# Fitting a minibinder to a NIPSNAP domain surface

The site on this NIPSNAP domain-containing protein from Pseudomonadota mixes small nonpolar side chains, such as valine and proline, with charged and polar ones across helices and loops. A binder has to cover the nonpolar surface while leaving each polar group either a partner or access to water.

Target sequence: MIVEERMYVLHTEVNIADYMAIYTSEGLPLQREILGGFLGYFTTEIGTQNQLVHFWAYADLEERRKRREKLAAQPGWQACLVKIRPMIMTMENRILVPTAFSPWPGAAPSLAAGSGQA

Starting minibinder, 64 residues: SNLTPKEALRIGYKYYKPRKKKNPGFQSREEFKKALLSDVFPGMSDEEIDDLEFDFDALDDEDN

The predicted pose of the binder on its target:
Amino acid sequence: MIVEERMYVLHTEVNIADYMAIYTSEGLPLQREILGGFLGYFTTEIGTQNQLVHFWAYADLEERRKRREKLAAQPGWQACLVKIRPMIMTMENRILVPTAFSPWPGAAPSLAAGSGQA
Amino acid sequence: SNLTPKEALRIGYKYYKPRKKKNPGFQSREEFKKALLSDVFPGMSDEEIDDLEFDFDALDDEDN
Repeated sequence: MIVEERMYVLHTEVNIADYMAIYTSEGLPLQREILGGFLGYFTTEIGTQNQLVHFWAYADLEERRKRREKLAAQPGWQACLVKIRPMIMTMENRILVPTAFSPWPGAAPSLAAGSGQA
Repeated sequence: SNLTPKEALRIGYKYYKPRKKKNPGFQSREEFKKALLSDVFPGMSDEEIDDLEFDFDALDDEDN
């Protein structure tokens, strides 16, 4: 299993609330359904301003590639991205591997409980 | 609905922030065009993006 950390910094003139209004209504539902492994989405309280940090789990890099390709093809995602991409000044990512003592995956009952149904 | 590259630029340009100082954001409308179209339409080649003509000045004049 891998975890992708994504880090965006919005342009200084962008109000992060305006980004969030569009993203939460138009983008996040599609990402949650299609990417599947949503772990969290954060703003920076102290440090870099206008920064977003969010995390997604995948079984491996090939599953990540397939799911992101499927997302990119969605008209609803394209319409959202057209609006929010201009707001983003920088984008970075990291592919992380959980340590054995990470509470992920299946270490917390709330995270593992639903995986067996089809 | 299917979004065309020109429609994407027209919509996205409304959200394009004018550069107010030397910051690492978009340095030009051509940089904005490449960044937007490559991310919205990953299947577009760099050549297809570069060959797409778009009149940003027409959009600026609408708000004049």

All structures here are computed, as is every verdict on whether an edit helps, harms or leaves binding alone; nothing is measured. Each step edits the working design, the best binder so far, and is compared with it.

## The helices facing target V82 and R85

Step 1, A8S+Y16E, is predicted to weaken binding greatly. In the binder's first helix, A8 rests against target V82 and Y16 grazes target P86. The variant cannot be placed reliably, so its contacts are unknown. Adding polarity beside two nonpolar residues is a plausible cost, though either edit could be responsible.

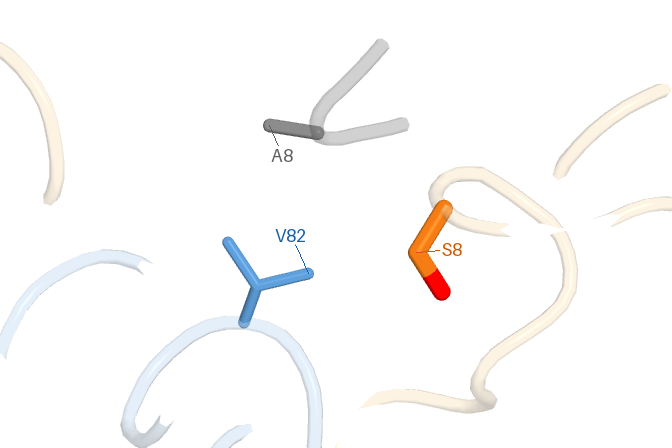
A8S overlaid on the earlier pose beside target V82, with the old side chain gray, the new one orange and the target blue. In every panel, a dashed line is a polar contact in that particular model; the text counts only contacts that most of the models share.

With G12I+D39S in step 2, predicted affinity decreases sharply and the binding pose becomes uncertain. Binder G12, in the first helix, lies just within reach of target V82 and P86, while D39, in the second, forms a salt bridge with target R85. Isoleucine may crowd a close approach, and serine cannot supply the charge that complements arginine.

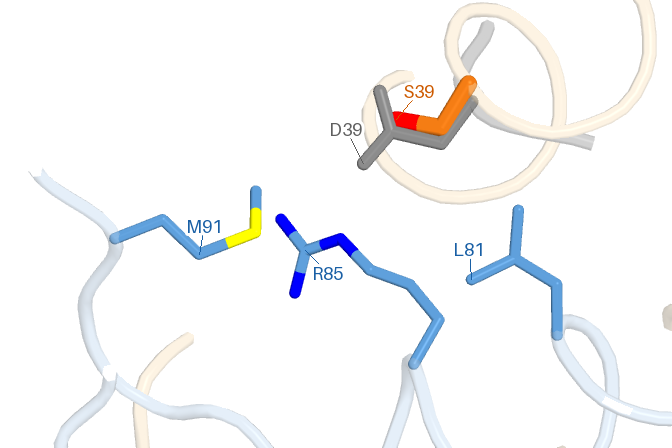
D39S overlaid on the earlier pose, with target L81, R85 and M91.

Step 3 makes L36M, and the modelled interface deteriorates. The leucine projects from the second helix onto target V82, R85 and P86; the methionine variant has no dependable placement. Both side chains are nonpolar, which suggests that methionine's extra reach or flexibility fits poorly here.

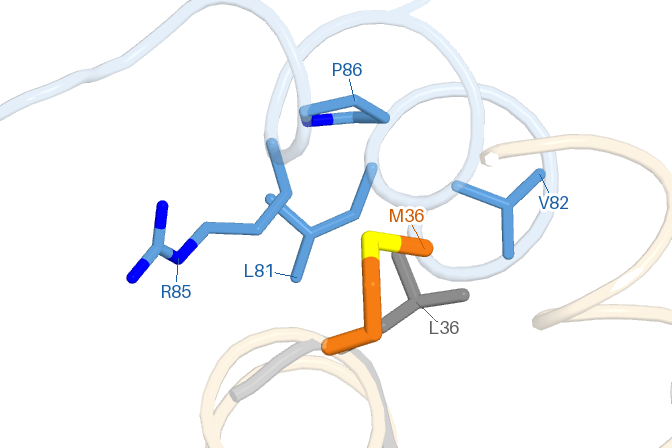
L36M among target L81, V82, R85 and P86.

In step 4, A8L+K17A is predicted to weaken binding. Of these first-helix residues, A8 meets target V82, whereas K17 has no lasting partner on the target. Crowding by leucine is a reasonable guess, but the edits are not separated and the new pose is too uncertain to inspect.

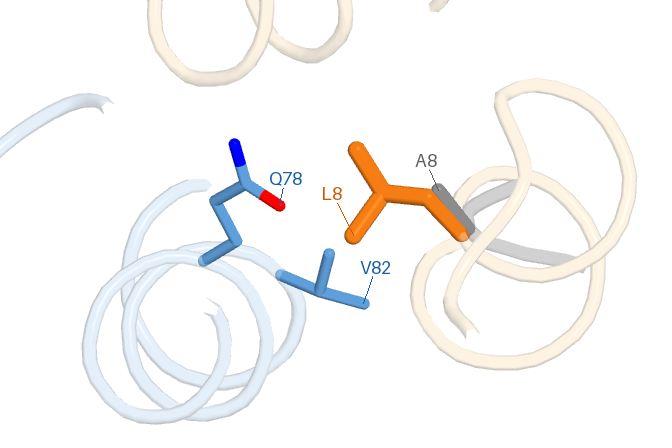
A8L overlaid on the earlier pose, with target Q78 and V82.

For L36T, step 5, predicted affinity increases, and the variant becomes the working design. Threonine only brushes target V82 and R85, giving up leucine's packing against them and P86. Elsewhere, binder N2 gains hydrogen bonds to target Q78 and the A73 backbone, while binder Y15 loses target P86 and M87, and binder P24 loses target M89. A shorter side chain may let the binder settle differently, a reading that also fits the result with methionine.

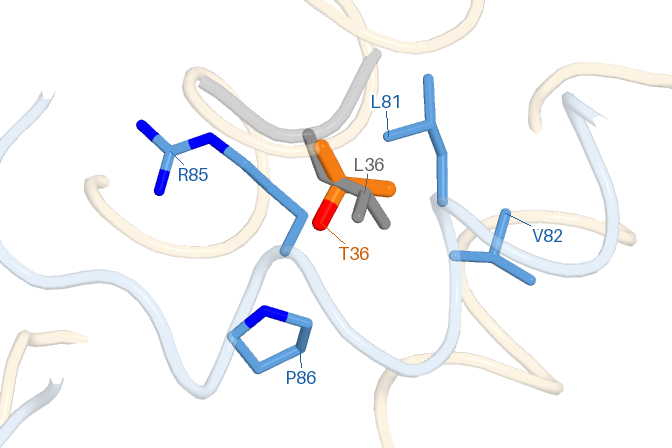
L36T among target L81, V82, R85 and P86.

The modelled interface improves with R19I+A35N in step 6, and both edits are carried forward. In the first helix, I19 keeps the arginine's contacts with target V14 and M87 and adds P86. In the second, N35 lies against target R85, as alanine does before the edit. A branched hydrocarbon seems better matched than a charged side chain to the nonpolar patch around position 19, but neither edit can be credited alone.

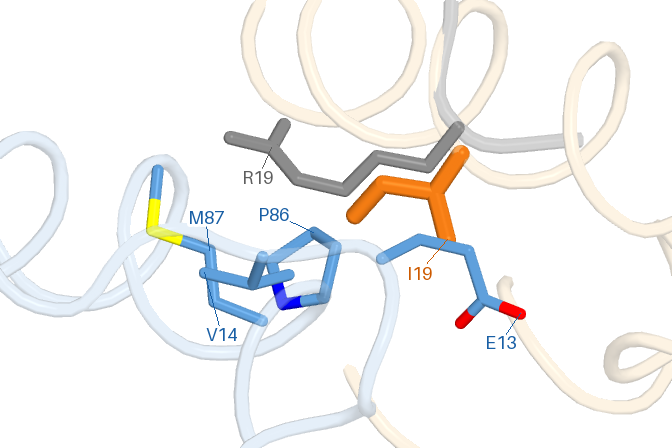
R19I with target E13, V14, P86 and M87.

## The binder's N-terminus and first helix

Step 7, N2Y+N35Q, leaves predicted affinity about the same and is not kept. Y2 retains the contact with target P75 but loses asparagine's hydrogen bonds to A73 and Q78, while Q35 still meets target R85. Binder L3 also loses its backbone hydrogen bond to target Q78 and its packing against V82, and binder P42 leaves target A72. The contacts do not explain why these losses cost so little.

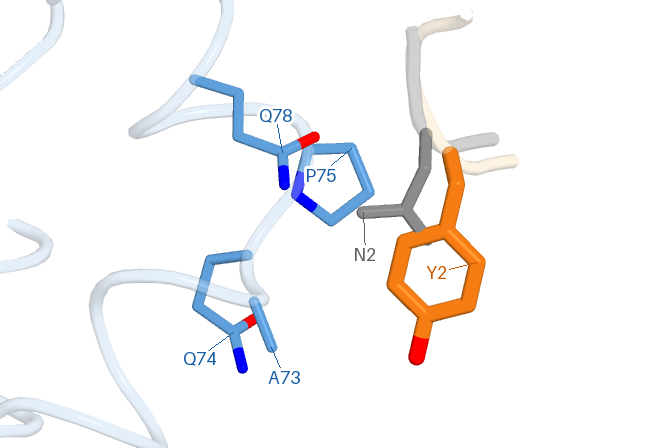
N2Y beside target A73, Q74, P75 and Q78.

Y15I, in step 8, is predicted to weaken binding. The tyrosine reaches target I22 and K83; isoleucine keeps K83 but exchanges I22 for P86 and M87. Farther away, binder N2 loses its hydrogen bonds and its contact with target P75. The long aromatic side chain may help hold the first helix in a position that also serves the N-terminus.

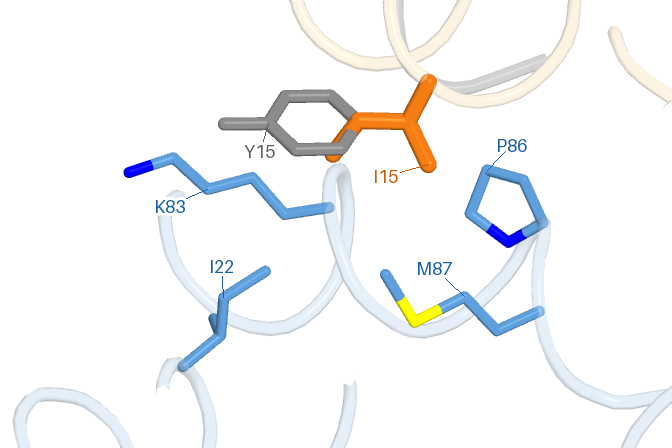
Y15I with target I22, K83, P86 and M87.

## Around target H11, E13 and P86

Step 9 introduces F26S, and predicted affinity increases greatly, so the edit joins the working design. In the loop after the first helix, the phenylalanine leans on target H11, whereas serine makes no steady contact. The gains appear nearby: binder Q27 now hydrogen-bonds to target H11 and the P86 backbone, and binder I19 also reaches H11, although binder I11 loses target K83. Removing the ring probably makes room for these neighbours to engage the histidine.

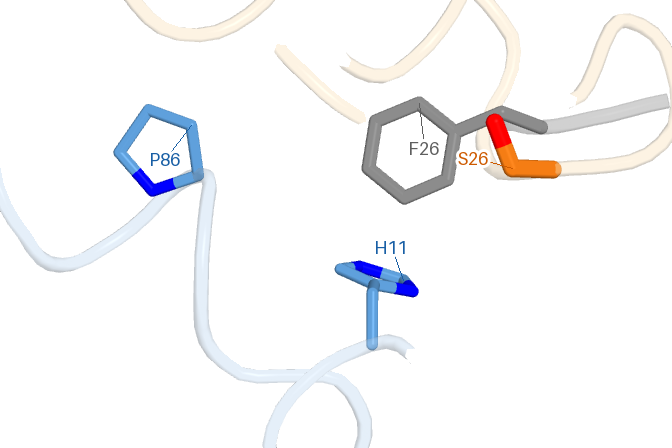
F26S near target H11 and P86.

With A8E+F32V in step 10, the modelled interface deteriorates severely, leaving no trustworthy pose. In the working design, A8 lightly touches target V82, and F32 in the second helix covers target P86. Glutamate may put a charge where water is scarce, and valine lacks the broad aromatic face that suits a proline ring. Their separate effects are unknown.

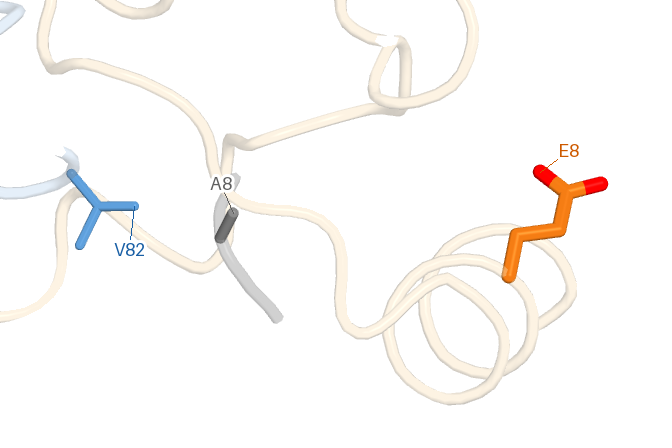
A8E overlaid on the earlier pose, with target V82.

Step 11, N23K, is predicted to weaken binding by a large margin. Binder N23 is a loop residue that lies against target E13 and hydrogen-bonds to it; with lysine, the complex cannot be modelled with confidence. Although lysine offers a charge opposite to glutamate's, the short amide apparently provides a geometry, for the hydrogen bond or the loop itself, that the long side chain does not.

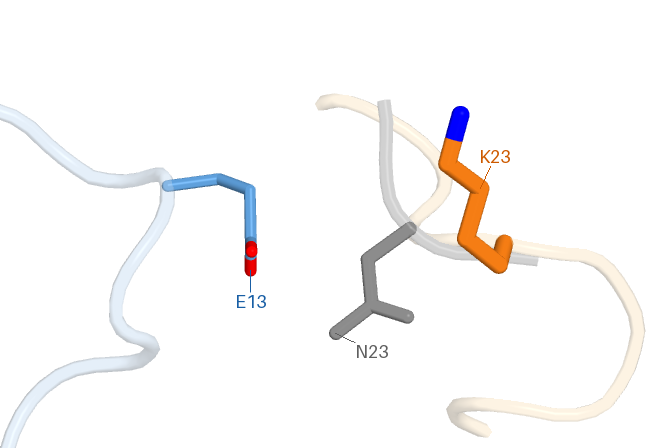
N23K overlaid on the earlier pose, with target E13.

## Along the target helix bearing Q78 and V82

Predicted affinity holds steady with I11M in step 12, and the working design keeps isoleucine. Both side chains reach from the first helix to target V82, and methionine also touches A79. The position seems to accept either nonpolar shape, with no evident benefit from the added contact.

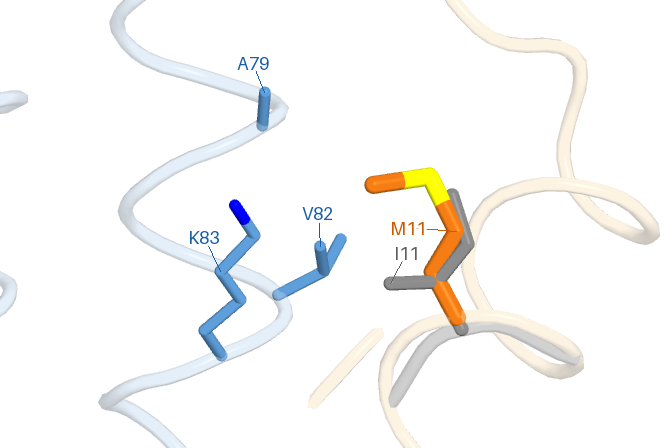
I11M with target A79, V82 and K83.

Step 13 combines L3S+G12Q, and predicted affinity decreases steeply. Binder L3 lies against target Q78 and V82, with a backbone hydrogen bond to Q78, while G12 skims target V82 and P86. No reliable pose emerges for the variant. Serine would remove most of leucine's nonpolar surface, and glutamine may overfill the space at position 12, as isoleucine may in step 2. Neither step isolates the glycine's role.

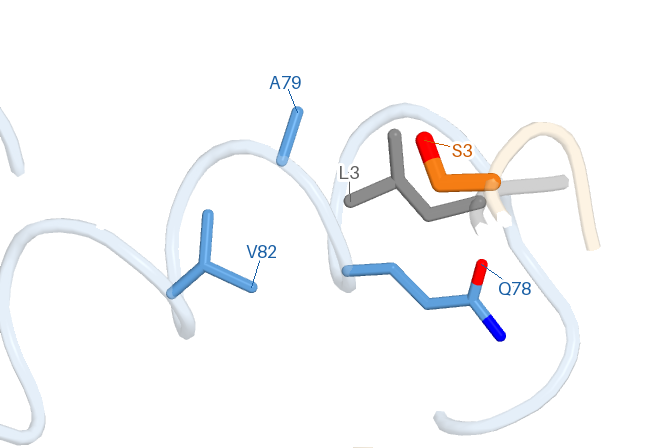
L3S overlaid on the earlier pose, with target Q78, A79 and V82.

## The target's H11–V14 loop and the edge at A72

I19Y is predicted to weaken binding in step 14. The isoleucine nestles among target H11, V14, P86 and M87. Tyrosine keeps V14 and M87 and picks up E13, but loses H11 and P86, and the hydrogen bond from binder Q27 to target H11 disappears. A compact nonpolar side chain appears to fit this patch better than a longer one with a polar tip.

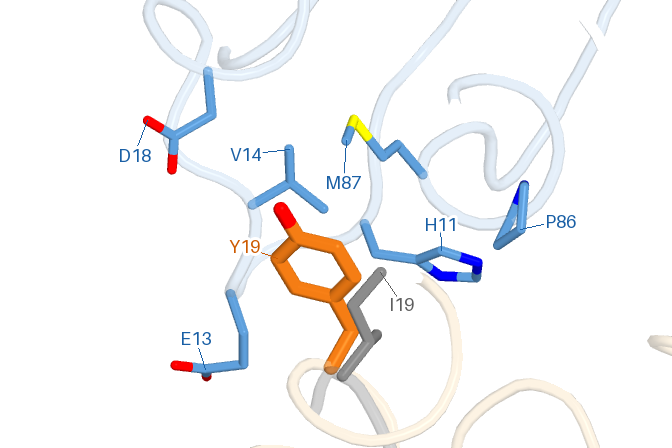
I19Y among target H11, E13, V14, D18, P86 and M87.

Step 15, K22A, leaves predicted binding essentially unchanged and is not carried forward. At the end of the first helix, lysine and alanine both touch target E13. The lysine shows no salt bridge with that glutamate, which may be why its charge is dispensable.

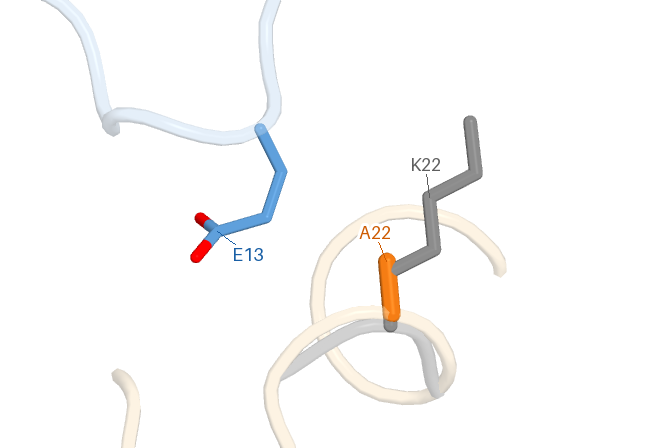
K22A beside target E13.

The modelled interface deteriorates with S26L+E62D in step 16. Unlike serine, L26 contacts target H11, but binder Q27 loses its hydrogen bonds to H11 and the P86 backbone. Position 62, in the binder's fourth helix, has no stable target contact with either side chain. Although the edits come together, the pattern mirrors step 9 and suggests that bulk at position 26 displaces Q27.

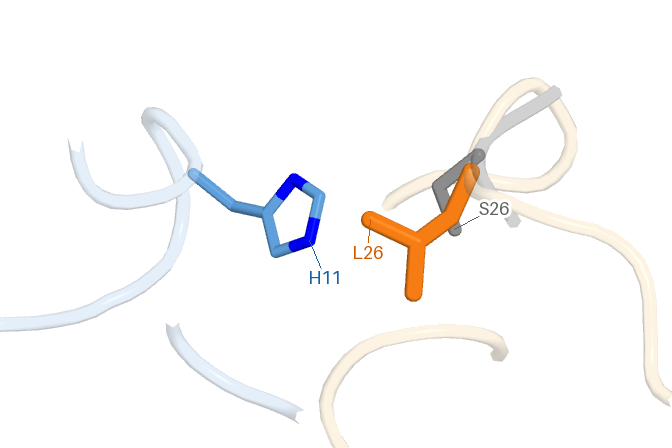
S26L beside target H11.

In step 17, K22N+P42L, predicted affinity decreases. Binder position 22 touches target E13 before and after, and loop position 42 likewise stays against target A72, so the contacts offer no explanation. Losing proline may loosen the loop, or asparagine may suit the helix less well than lysine or alanine.

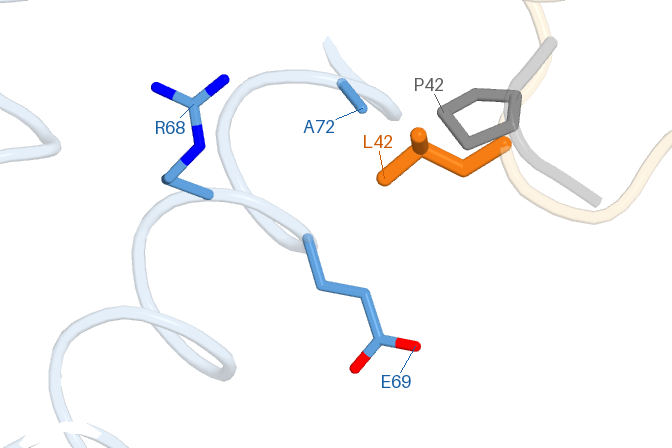
P42L with target R68, E69 and A72.

## The interface as a whole

The best design of the series is the one from step 9. It carries R19I+F26S+A35N+L36T and is predicted to bind much more strongly than the start.

Final sequence: SNLTPKEALRIGYKYYKPIKKKNPGSQSREEFKKNTLSDVFPGMSDEEIDDLEFDFDALDDEDN

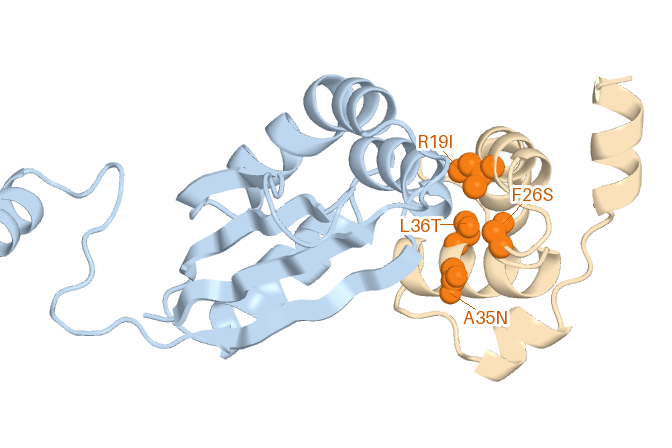
The whole final complex, with the target pale blue, the binder pale orange and side chains that differ from the start as orange spheres.

The predictions favor nonpolar cover over target V82 and P86. Binder L3, I11 and V40 surround V82, with methionine also tolerated at position 11, while binder Y16, I19 and F32 meet P86. Isoleucine at 19 extends that cover to target H11, V14 and M87, and tyrosine at 15 supplies the reach to target I22.

Around this patch, the favored design gives polar groups specific partners: binder Q27 hydrogen-bonds to target H11 and the P86 backbone, binder N23 hydrogen-bonds to target E13, and binder D39 forms a salt bridge with target R85. The N-terminal hydrogen bonds to target A73 and Q78 seem more expendable.

The predictions also favor small side chains at binder positions 26 and 36, serine and threonine, even though larger ones can touch more of the target. They disfavor isoleucine at 15, tyrosine at 19, lysine at 23, bulk at 26 and methionine at 36. Replacing the small A8 and G12 also looks best avoided, though that evidence comes only from paired edits.